A tryptophan on a surface loop marks our site, offering a binder both a broad ring and backbone hydrogen bonds. It belongs to PdaC, a peptidoglycan-N-acetylmuramic acid deacetylase from Bacillales, and we approach it with an 80-residue minibinder. The structures are computed, not measured, so every effect on binding is a prediction.

Here is the target: MKKWLALATLPLAYTVGATLYARIKKPSRITRSLASPNTVYLTFDDGPNPYYTPQLLDLLKRYDAKATFFVVGELAQKYPHLLRRMHKEGHAIGIHHYAHKSAWQLTPHQLQQQIEQTRRIIYAITGVRTHLYRPPWGHFNAATMHIAKHDYVVLWSHIFKDWKATHNNLHLLKHPIADGSILLLHDNGDTKGADSTAPSVMLKALEGFLATATQQFLALPGEDNEC

And here is the starting binder, our first lead: SNIHFSRSFYASLLKLSPEDLMLGMKMFANKMKQMEEDPHMDFDEQLAHIIVEFGEKNPRLRAVLEENGVDIEELKRELQ

Co-folded model of the target and the binder:
């Protein structure tokens, strides 16, 4: 009987348990905000997208805002010119796996390959070795903390459900945002369950926010100087 | 607004009995199978749905959660 209970708990311990354990026992390993006066950190997941990412980069340049892009490695390979533009225009680039898969679906070896392959792709394109990592869905497995021991594991303080063109929380951008906040947005709508045009709605809301903001917008610190 | 749990909240989950913790984890796994309606729902929101359901179905566990700083009714409003 105890063997059946132990067998039933191993998958939950590897997935849900590991995700809770990191939050309970290793909160210093997870970044949700920074102690940075007069600063907001814009972050974008799931890109690059050949249609929306250029529009986002144009918008950011217009307001002299810097951001952080957590890119999917296979899309980075497909659109390397967008990563070169991100780097040239002063943005940081982080890892959002090679394919947009949950750590809960990955063995330790597969997770390591998802992270390291994407890191190598970003380096080959930009010359920068990034230490910024955001796991899809905020999911950890039992190997995540060891594999990412030299990375900044970045989550968020604010999420807006901006993969939806309607019934999102983008209205929250009309209210004050605390200094050091890390905002999670998405520059790609071509993911499962997303509205393909949702980034157009996000861009309109973001422009309103940037136009009235009194805070500066900086890229998250990465460790490219270790190269 | 946005759903975030304090460090002390996560630590309060360790005060549940092993049986109640296992029940909560099983409810989480079952809820994940049923959450195909919003495949972009992150872990914190997934956890919030489980806590609300758990507290509504078990008054003893609701009391434990609330003694440790979880406001179930506020969490329900944020999930709407």
């Amino acid at each position: 009987m105890k063997k059946w209970l132990a067998l039933a708990t191993l998958p939950l311990a590897y997935t849900v348990g590991a995700t809770l354990y990191a939050r309970i026992k290793k909160p210093s390993r997870i970044t949700r905000s920074l102690a940075s006066p007069n600063t907001v950190y814009l972050t974008f997941d799931d890109g690059p997208n050949p249609y929306y990412t250029p529009q986002l980069l144009d918008l950011l340049k217009r307001y002299d805002a810097k951001a952080t892009f957590f890119v999917v490695g296979e899309l980075a390979q497909k659109y390397p010119h967008l990563l070169r533009r991100m780097h040239k225009e002063g943005h940081a680039i982080g890892i959002h796996h090679y394919a947009h898969k949950s750590a809960w679906q990955l063995t330790p070896h597969q997770l390591q390959q998802q992270i390291e392959q994407t890191r190598r792709i970003i380096y080959a394109i930009t010359g920068v070795r990034t230490h910024l990592y955001r796991p899809p869905w905020g999911h950890f497995n039992a190997a995540t903390m060891h594999i990412a021991k030299h990375d900044y594991v970045v989550l968020w303080s604010h999420i807006f459900k901006d993969w939806k063109a309607t019934h999102n929380n983008l209205h929250l951008l009309k209210h004050p945002i605390a200094d050091g906040s890390i905002l999670l947005l998405h520059d790609n709508g071509d993911t499962k369950g997303a509205d393909s045009t949702a980034p157009s709605v996000m861009l309109k809301a973001l422009e309103g926010f940037l136009a009235t903001a009194t805070q500066q917008f900086l890229a998250l610190p990465g460790e490219d100087n270790e190269c | 607004s946005n759903i975030h749990f304090s460090r002390s909240f996560y630590a309060s989950l360790l005060k549940l009995s092993p049986e109640d913790l296992m029940l909560g984890m099983k409810m989480f796994a079952n809820k994940m199978k049923q959450m195909e309606e919003d495949p972009h729902m992150d872990f914190d929101e997934q956890l919030a749905h489980i806590i609300v359901e758990f507290g509504e179905k078990n008054p003893r566990l609701r009391a434990v959660l609330e003694e440790n700083g979880v406001d179930i009714e506020e969490l329900k409003r944020e999930l709407q």

That tryptophan is the target's W137. The binder's loop around position 40 lies beside it, while the binder's helices run along the target's largely hydrophobic N-terminal helix.

What Y10→W + M22→Q + M25→F does to predicted binding is weaken it sharply. In the current lead, binder Y10 rests against the target's L20, R23 and I24, while M22 and M25 meet target T9 and L12. The mutant cannot be placed reliably, so its contacts are unknown. Larger rings may crowd the target helix, and glutamine is less greasy than methionine.

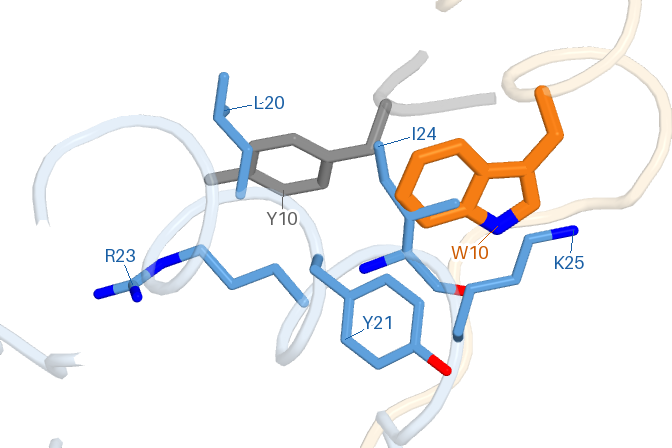
Y10→W overlaid on the lead's pose near target L20, R23 and I24, with the old side chain gray, the new one orange and target residues blue. Throughout, dashed lines are the polar contacts of just the one model drawn; the text goes by what most predictions agree on, which may be fewer bonds.

If A11→L + L13→P + L47→E is engineered into this binder, the target is expected to find it a far looser partner. Binder A11 only grazes target I24, as L13 and L47 graze L20. No dependable complex emerges. Proline may disrupt the first helix, and glutamate brings charge to a hydrophobic spot.

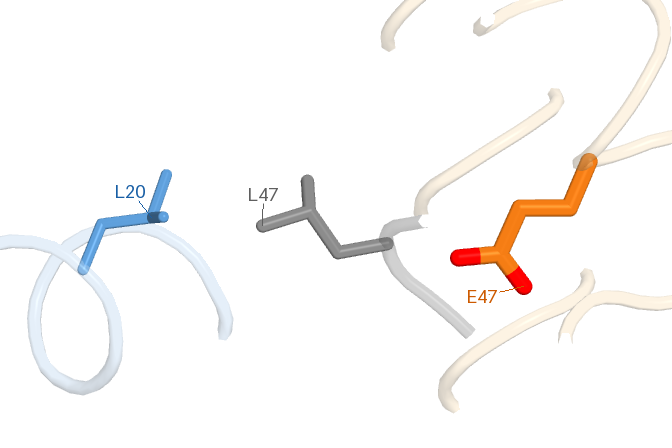
L47→E overlaid on the lead's pose beside target L20.

Flag on L13→V + D38→K + H40→E: a possible large affinity loss. Binder D38 hydrogen-bonds to target W163, and H40 nestles against W163, G193 and A194 while bonding to T191 and the K192 backbone. The mutant's position is uncertain. Reversing one charge and removing the ring plausibly undoes this network, though trimming L13 may contribute.

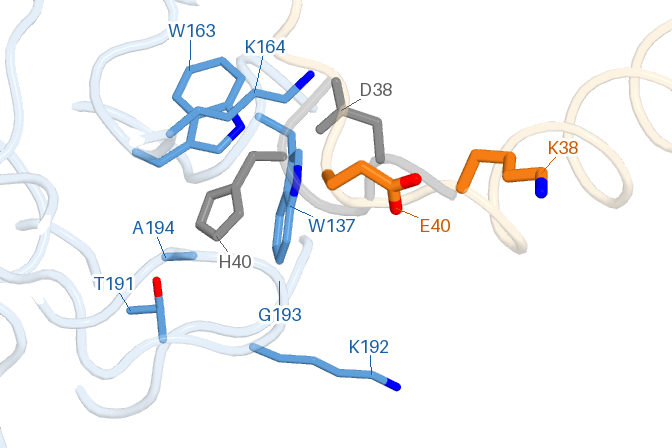
H40→E + D38→K overlaid on the lead's pose near target W163, T191 and K192.

Incorporating L14→V + M25→I + F43→H is predicted to reduce affinity greatly, and leaves no credible binding mode. Binder F43 sits among target T19, L20, R23, W104 and H139, its backbone bonded to that of W137. Histidine is smaller and more polar, probably a poor filler here. The other substitutions put β-branched residues, which favor helices less, near target I24 and L12.

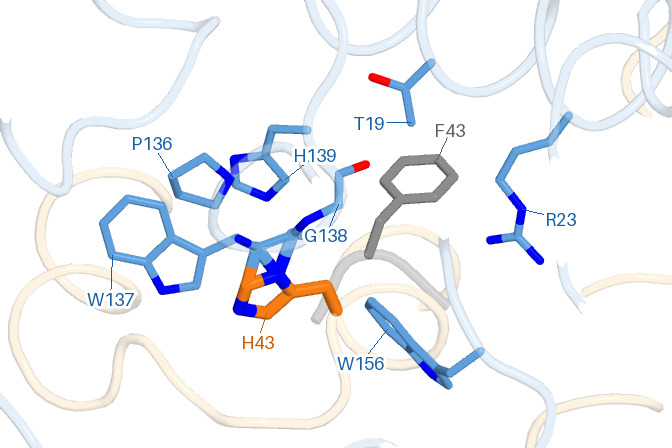
F43→H among target T19, R23, W137 and H139.

Once the M32→R + P39→K + Q46→N mutant is modelled, it appears to bind far more loosely, with no settled orientation. In the lead, binder M32 leans on target W104, the P39 backbone bonds to W137, and Q46 bonds to H139. Asparagine may fall short of that histidine, and the new lysine would sit near the target's like-charged K192.

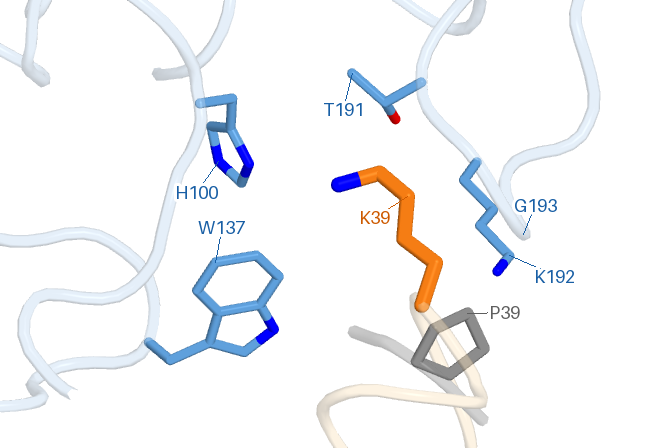
P39→K overlaid on the lead's pose near target H100, W137 and K192.

The binder bearing F28→L + K31→M + P39→E far outperforms the current lead in predicted binding. The pose shifts. Binder L28 keeps phenylalanine's contacts with target V16 and W104 and adds P11, L12 and T15. M31 reaches W104, where lysine had no steady partner. E39 gives up proline's backbone bond to W137, but lies against H100, W137, T191 and K192 and hydrogen-bonds to the K192 backbone.

Elsewhere, binder L14 gains target G17 and L20, and M35 gains S102, while the salt bridge from binder D44 to target R23 goes, along with contacts to H158 and P27. Better hydrophobic coverage and a better anchored loop probably outweigh those losses, though no substitution can take sole credit. All three carry forward in the new lead.

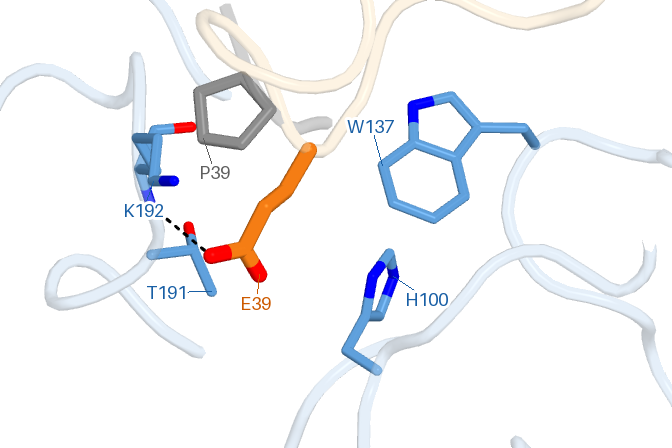
P39→E among target H100, W137, T191 and K192, with the starting binder overlaid on the mutant's pose.

What N2→F + A11→G + E39→R does to computed binding is weaken it severely, leaving the pose unresolved. Phenylalanine cannot make side-chain hydrogen bonds where binder N2 bonds to the target's I159 backbone. Glycine removes the methyl group touching target I24, and arginine may be too long and too positive for E39's niche.

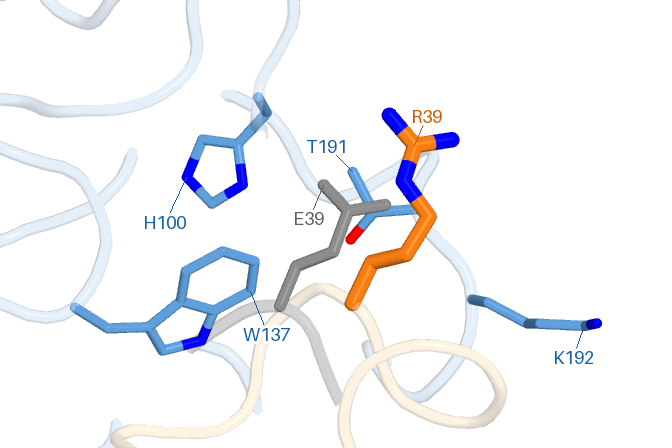
E39→R beside target H100, W137, T191 and K192.

If L13→H + E39→Q + D44→R is introduced, the target is predicted to find this binder a much looser partner. No trustworthy pose results. Glutamine keeps E39's shape without its charge, but we cannot blame that alone. Binder position 44 now brings a positive charge toward target R32, and position 13 turns polar beside target L20.

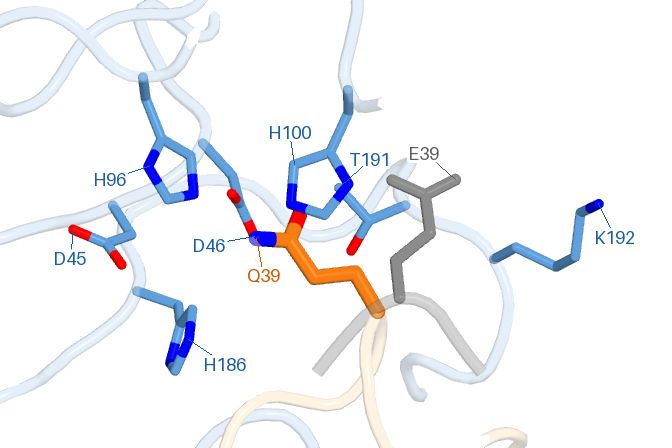
E39→Q overlaid on the lead's pose near target D46, H100, H186 and K192.

Flag on D38→N + M41→S + N58→H: potentially a large drop in affinity, with no reliable placement. In the lead, binder D38 bonds to target W137 through its backbone, which asparagine could also do. M41 just brushes W137 and W163, and N58 has no steady partner. These contacts do not readily explain the result.

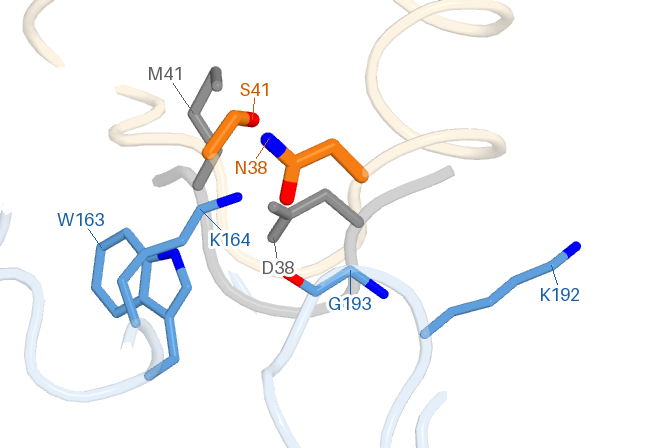
D38→N + M41→S near target W163, K164, K192 and G193.

Incorporating Y10→F + F43→Y + E45→H is expected to cut affinity steeply, and the complex becomes uncertain. Binder position 10 loses a hydroxyl beside target R23, while position 43 gains one in an enclosed space that may not accommodate it. Histidine is also unlikely to replace E45's salt bridge to target K161.

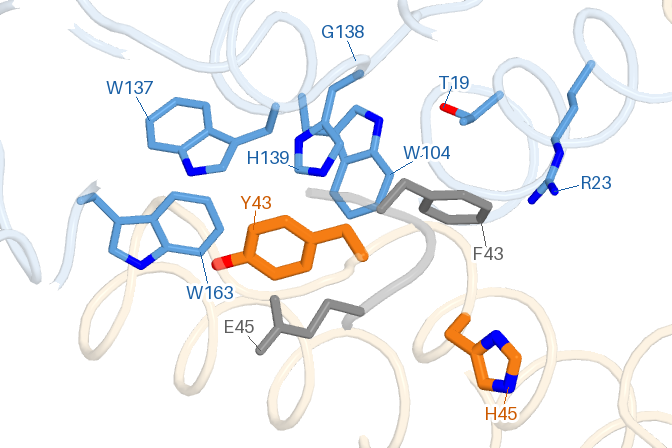
F43→Y + E45→H near target T19, R23, W104, W137 and H139.

Once S1→R + R7→L + L13→G is in place, the modelled binder holds the target far more loosely. Binder L7 touches target R23 but lacks arginine's hydrogen bond to the I24 backbone. R1 and G13 find no steady partners. Binder N2 loses its bond to target I159, and Y10 loses R23 and I24. The binder's N-terminal grip seems to slacken, and gains at target L5 and P11, even with the D44 bridge to R23 restored, do not compensate.

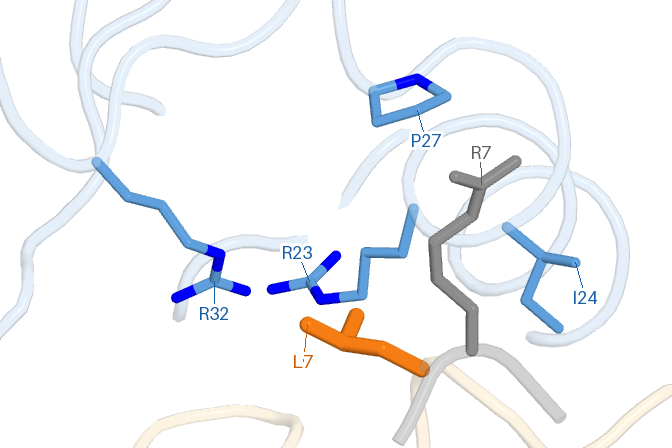
R7→L near target R23, I24, P27 and R32.

The binder bearing S17→G + N30→H + D44→E outperforms the current lead in predicted affinity. Binder D44 scarcely reached target R32, whereas glutamate, one methylene longer, forms salt bridges with both R23 and R32. G17 gives up serine's faint touch on target L12, position 30 still has no steady partner, and L28 loses target T15. The added reach is the likeliest explanation, although it is not tested alone. We carry all three substitutions forward.

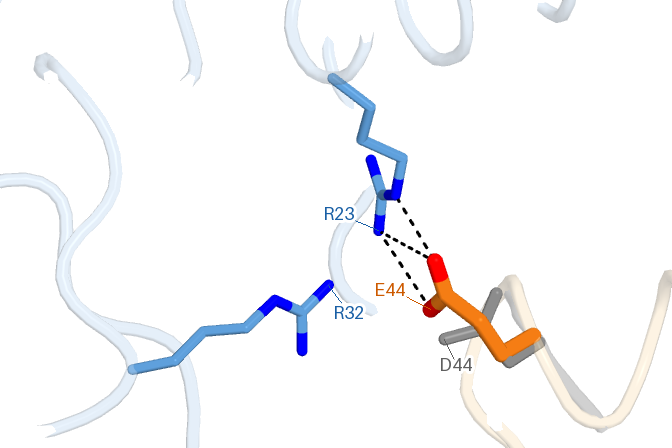
D44→E beside target R23 and R32.

What E37→P + F43→K + E44→R does to predicted binding is weaken it drastically, with no convincing pose. Lysine puts a charge where binder F43 was enclosed, and R44 would face the target arginines that glutamate paired with. Proline may also distort the end of the second helix, near target K192 and G193.

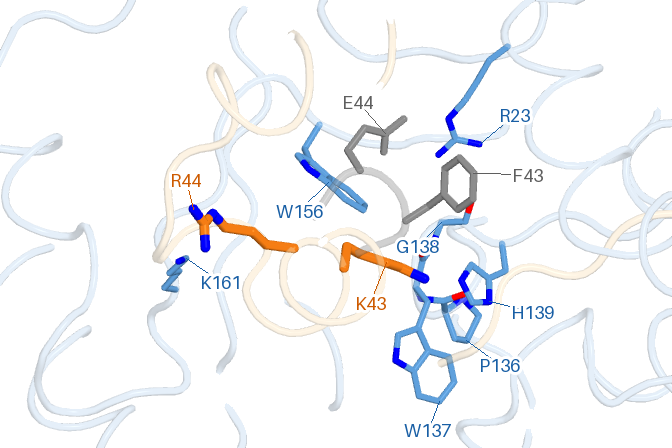
F43→K + E44→R overlaid on the lead's pose near target R23, W137 and H139.

If L13→N + E44→R + Q46→K is built in, the target should find this binder a far looser partner, by prediction. Its placement is doubtful. Binder F43 remains, but the charge facing target R23 and R32 is again reversed. Asparagine also replaces a hydrophobic contact with target L20, and lysine may not reproduce Q46's bond to target H139.

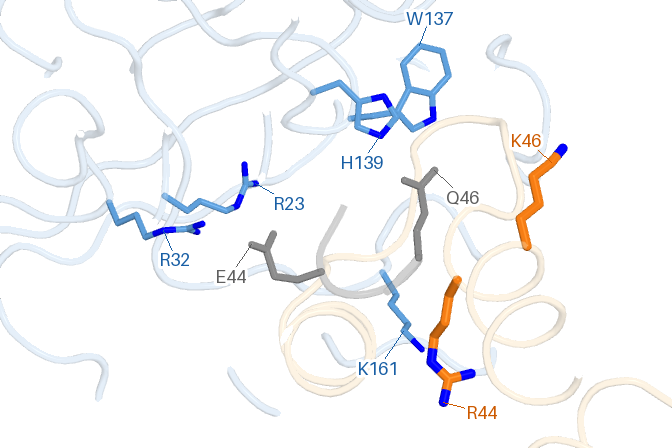
E44→R + Q46→K overlaid on the lead's pose near target R23, R32 and H139.

Flag on L21→M + M25→Q + E45→K: a possible major loss of affinity, without a dependable pose. Binder L21 covers target L5 and T9, and M25 covers A8 and L12. Methionine at 21 is a mild change, but glutamine makes this face more polar, and K45 would probably repel target K161, glutamate's former partner.

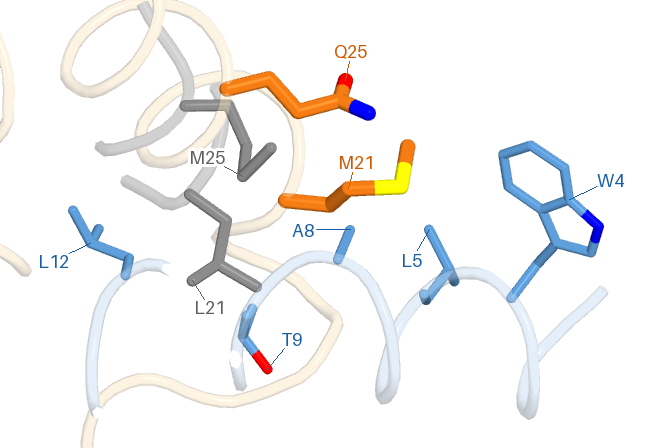
L21→M + M25→Q along target L5, A8, T9 and L12.

Incorporating Y10→E + L14→Y + E39→Y is predicted to lower affinity markedly, leaving the arrangement unclear. Binder Y10 and L14 together cover target L20 and I24. Glutamate strips away hydrophobic surface, while tyrosine may be too bulky against target G17. Another tyrosine replaces E39 and its fit beside target K192.

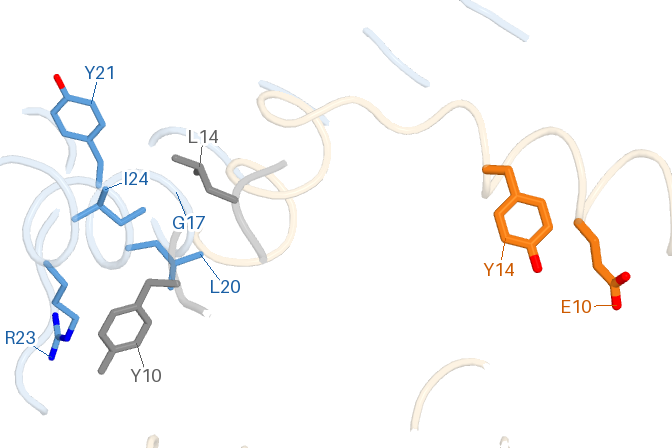
L14→Y + Y10→E overlaid on the lead's pose along target G17, L20, R23 and I24.

Once G24→K + L28→N + F43→E is modelled, binding looks far looser and the pose ambiguous. Binder positions 24 and 28 bring charged or polar groups toward target L12, and L28's hydrophobic contact with W104 is sacrificed. Despite nearby target R23, glutamate seems no better at 43 than lysine, suggesting a need for a nonpolar ring.

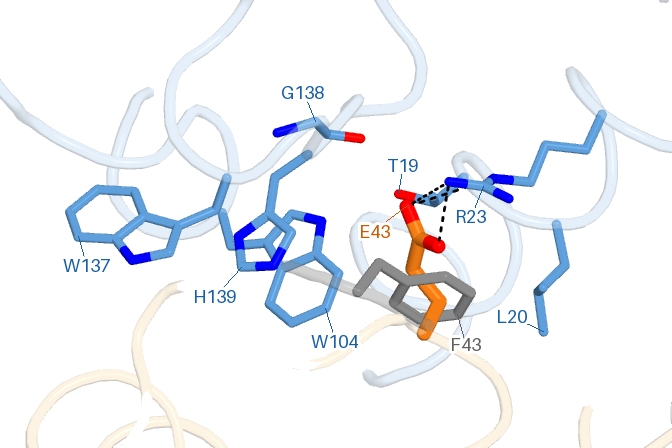
F43→E among target T19, L20, R23, W104 and H139.

The best design overall therefore combines F28→L + K31→M + P39→E with S17→G + N30→H + D44→E. It has a confidently modelled interface and is predicted to bind far better than the start.

Its sequence is: SNIHFSRSFYASLLKLGPEDLMLGMKMLAHMMKQMEEDEHMDFEEQLAHIIVEFGEKNPRLRAVLEENGVDIEELKRELQ

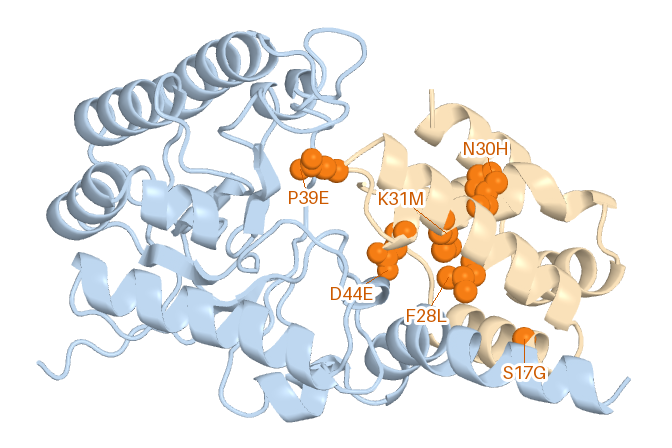
The whole final complex, with the target pale blue, the binder pale orange and side chains that differ from the start as orange spheres.

So what does this target want? Since substitutions always came in groups, these preferences are inferences. The predictions favor a hydrophobic face along the target's N-terminal helix, supplied by binder Y10, L13, L14, L21 and M25, with L28 and M31 against target W104. They favor phenylalanine at binder position 43, enclosed by that helix, W104 and H139, with its backbone bonded to W137.

Around this core, they favor polar groups of the right reach. Binder E39 and H40 fit the target loop from T191 to A194, D38 bonds to target W163, and Q46 to H139. Glutamates at binder positions 44 and 45 pair with target R23, R32 and K161, while binder N2 and R7 hold the target backbone at I159 and I24.

The predictions argue against positive charge at binder positions 38, 39, 44 and 45, polar or charged replacements for F43, and polar or oversized side chains on the hydrophobic face. They also counsel caution with proline or glycine at the first helix's contact positions.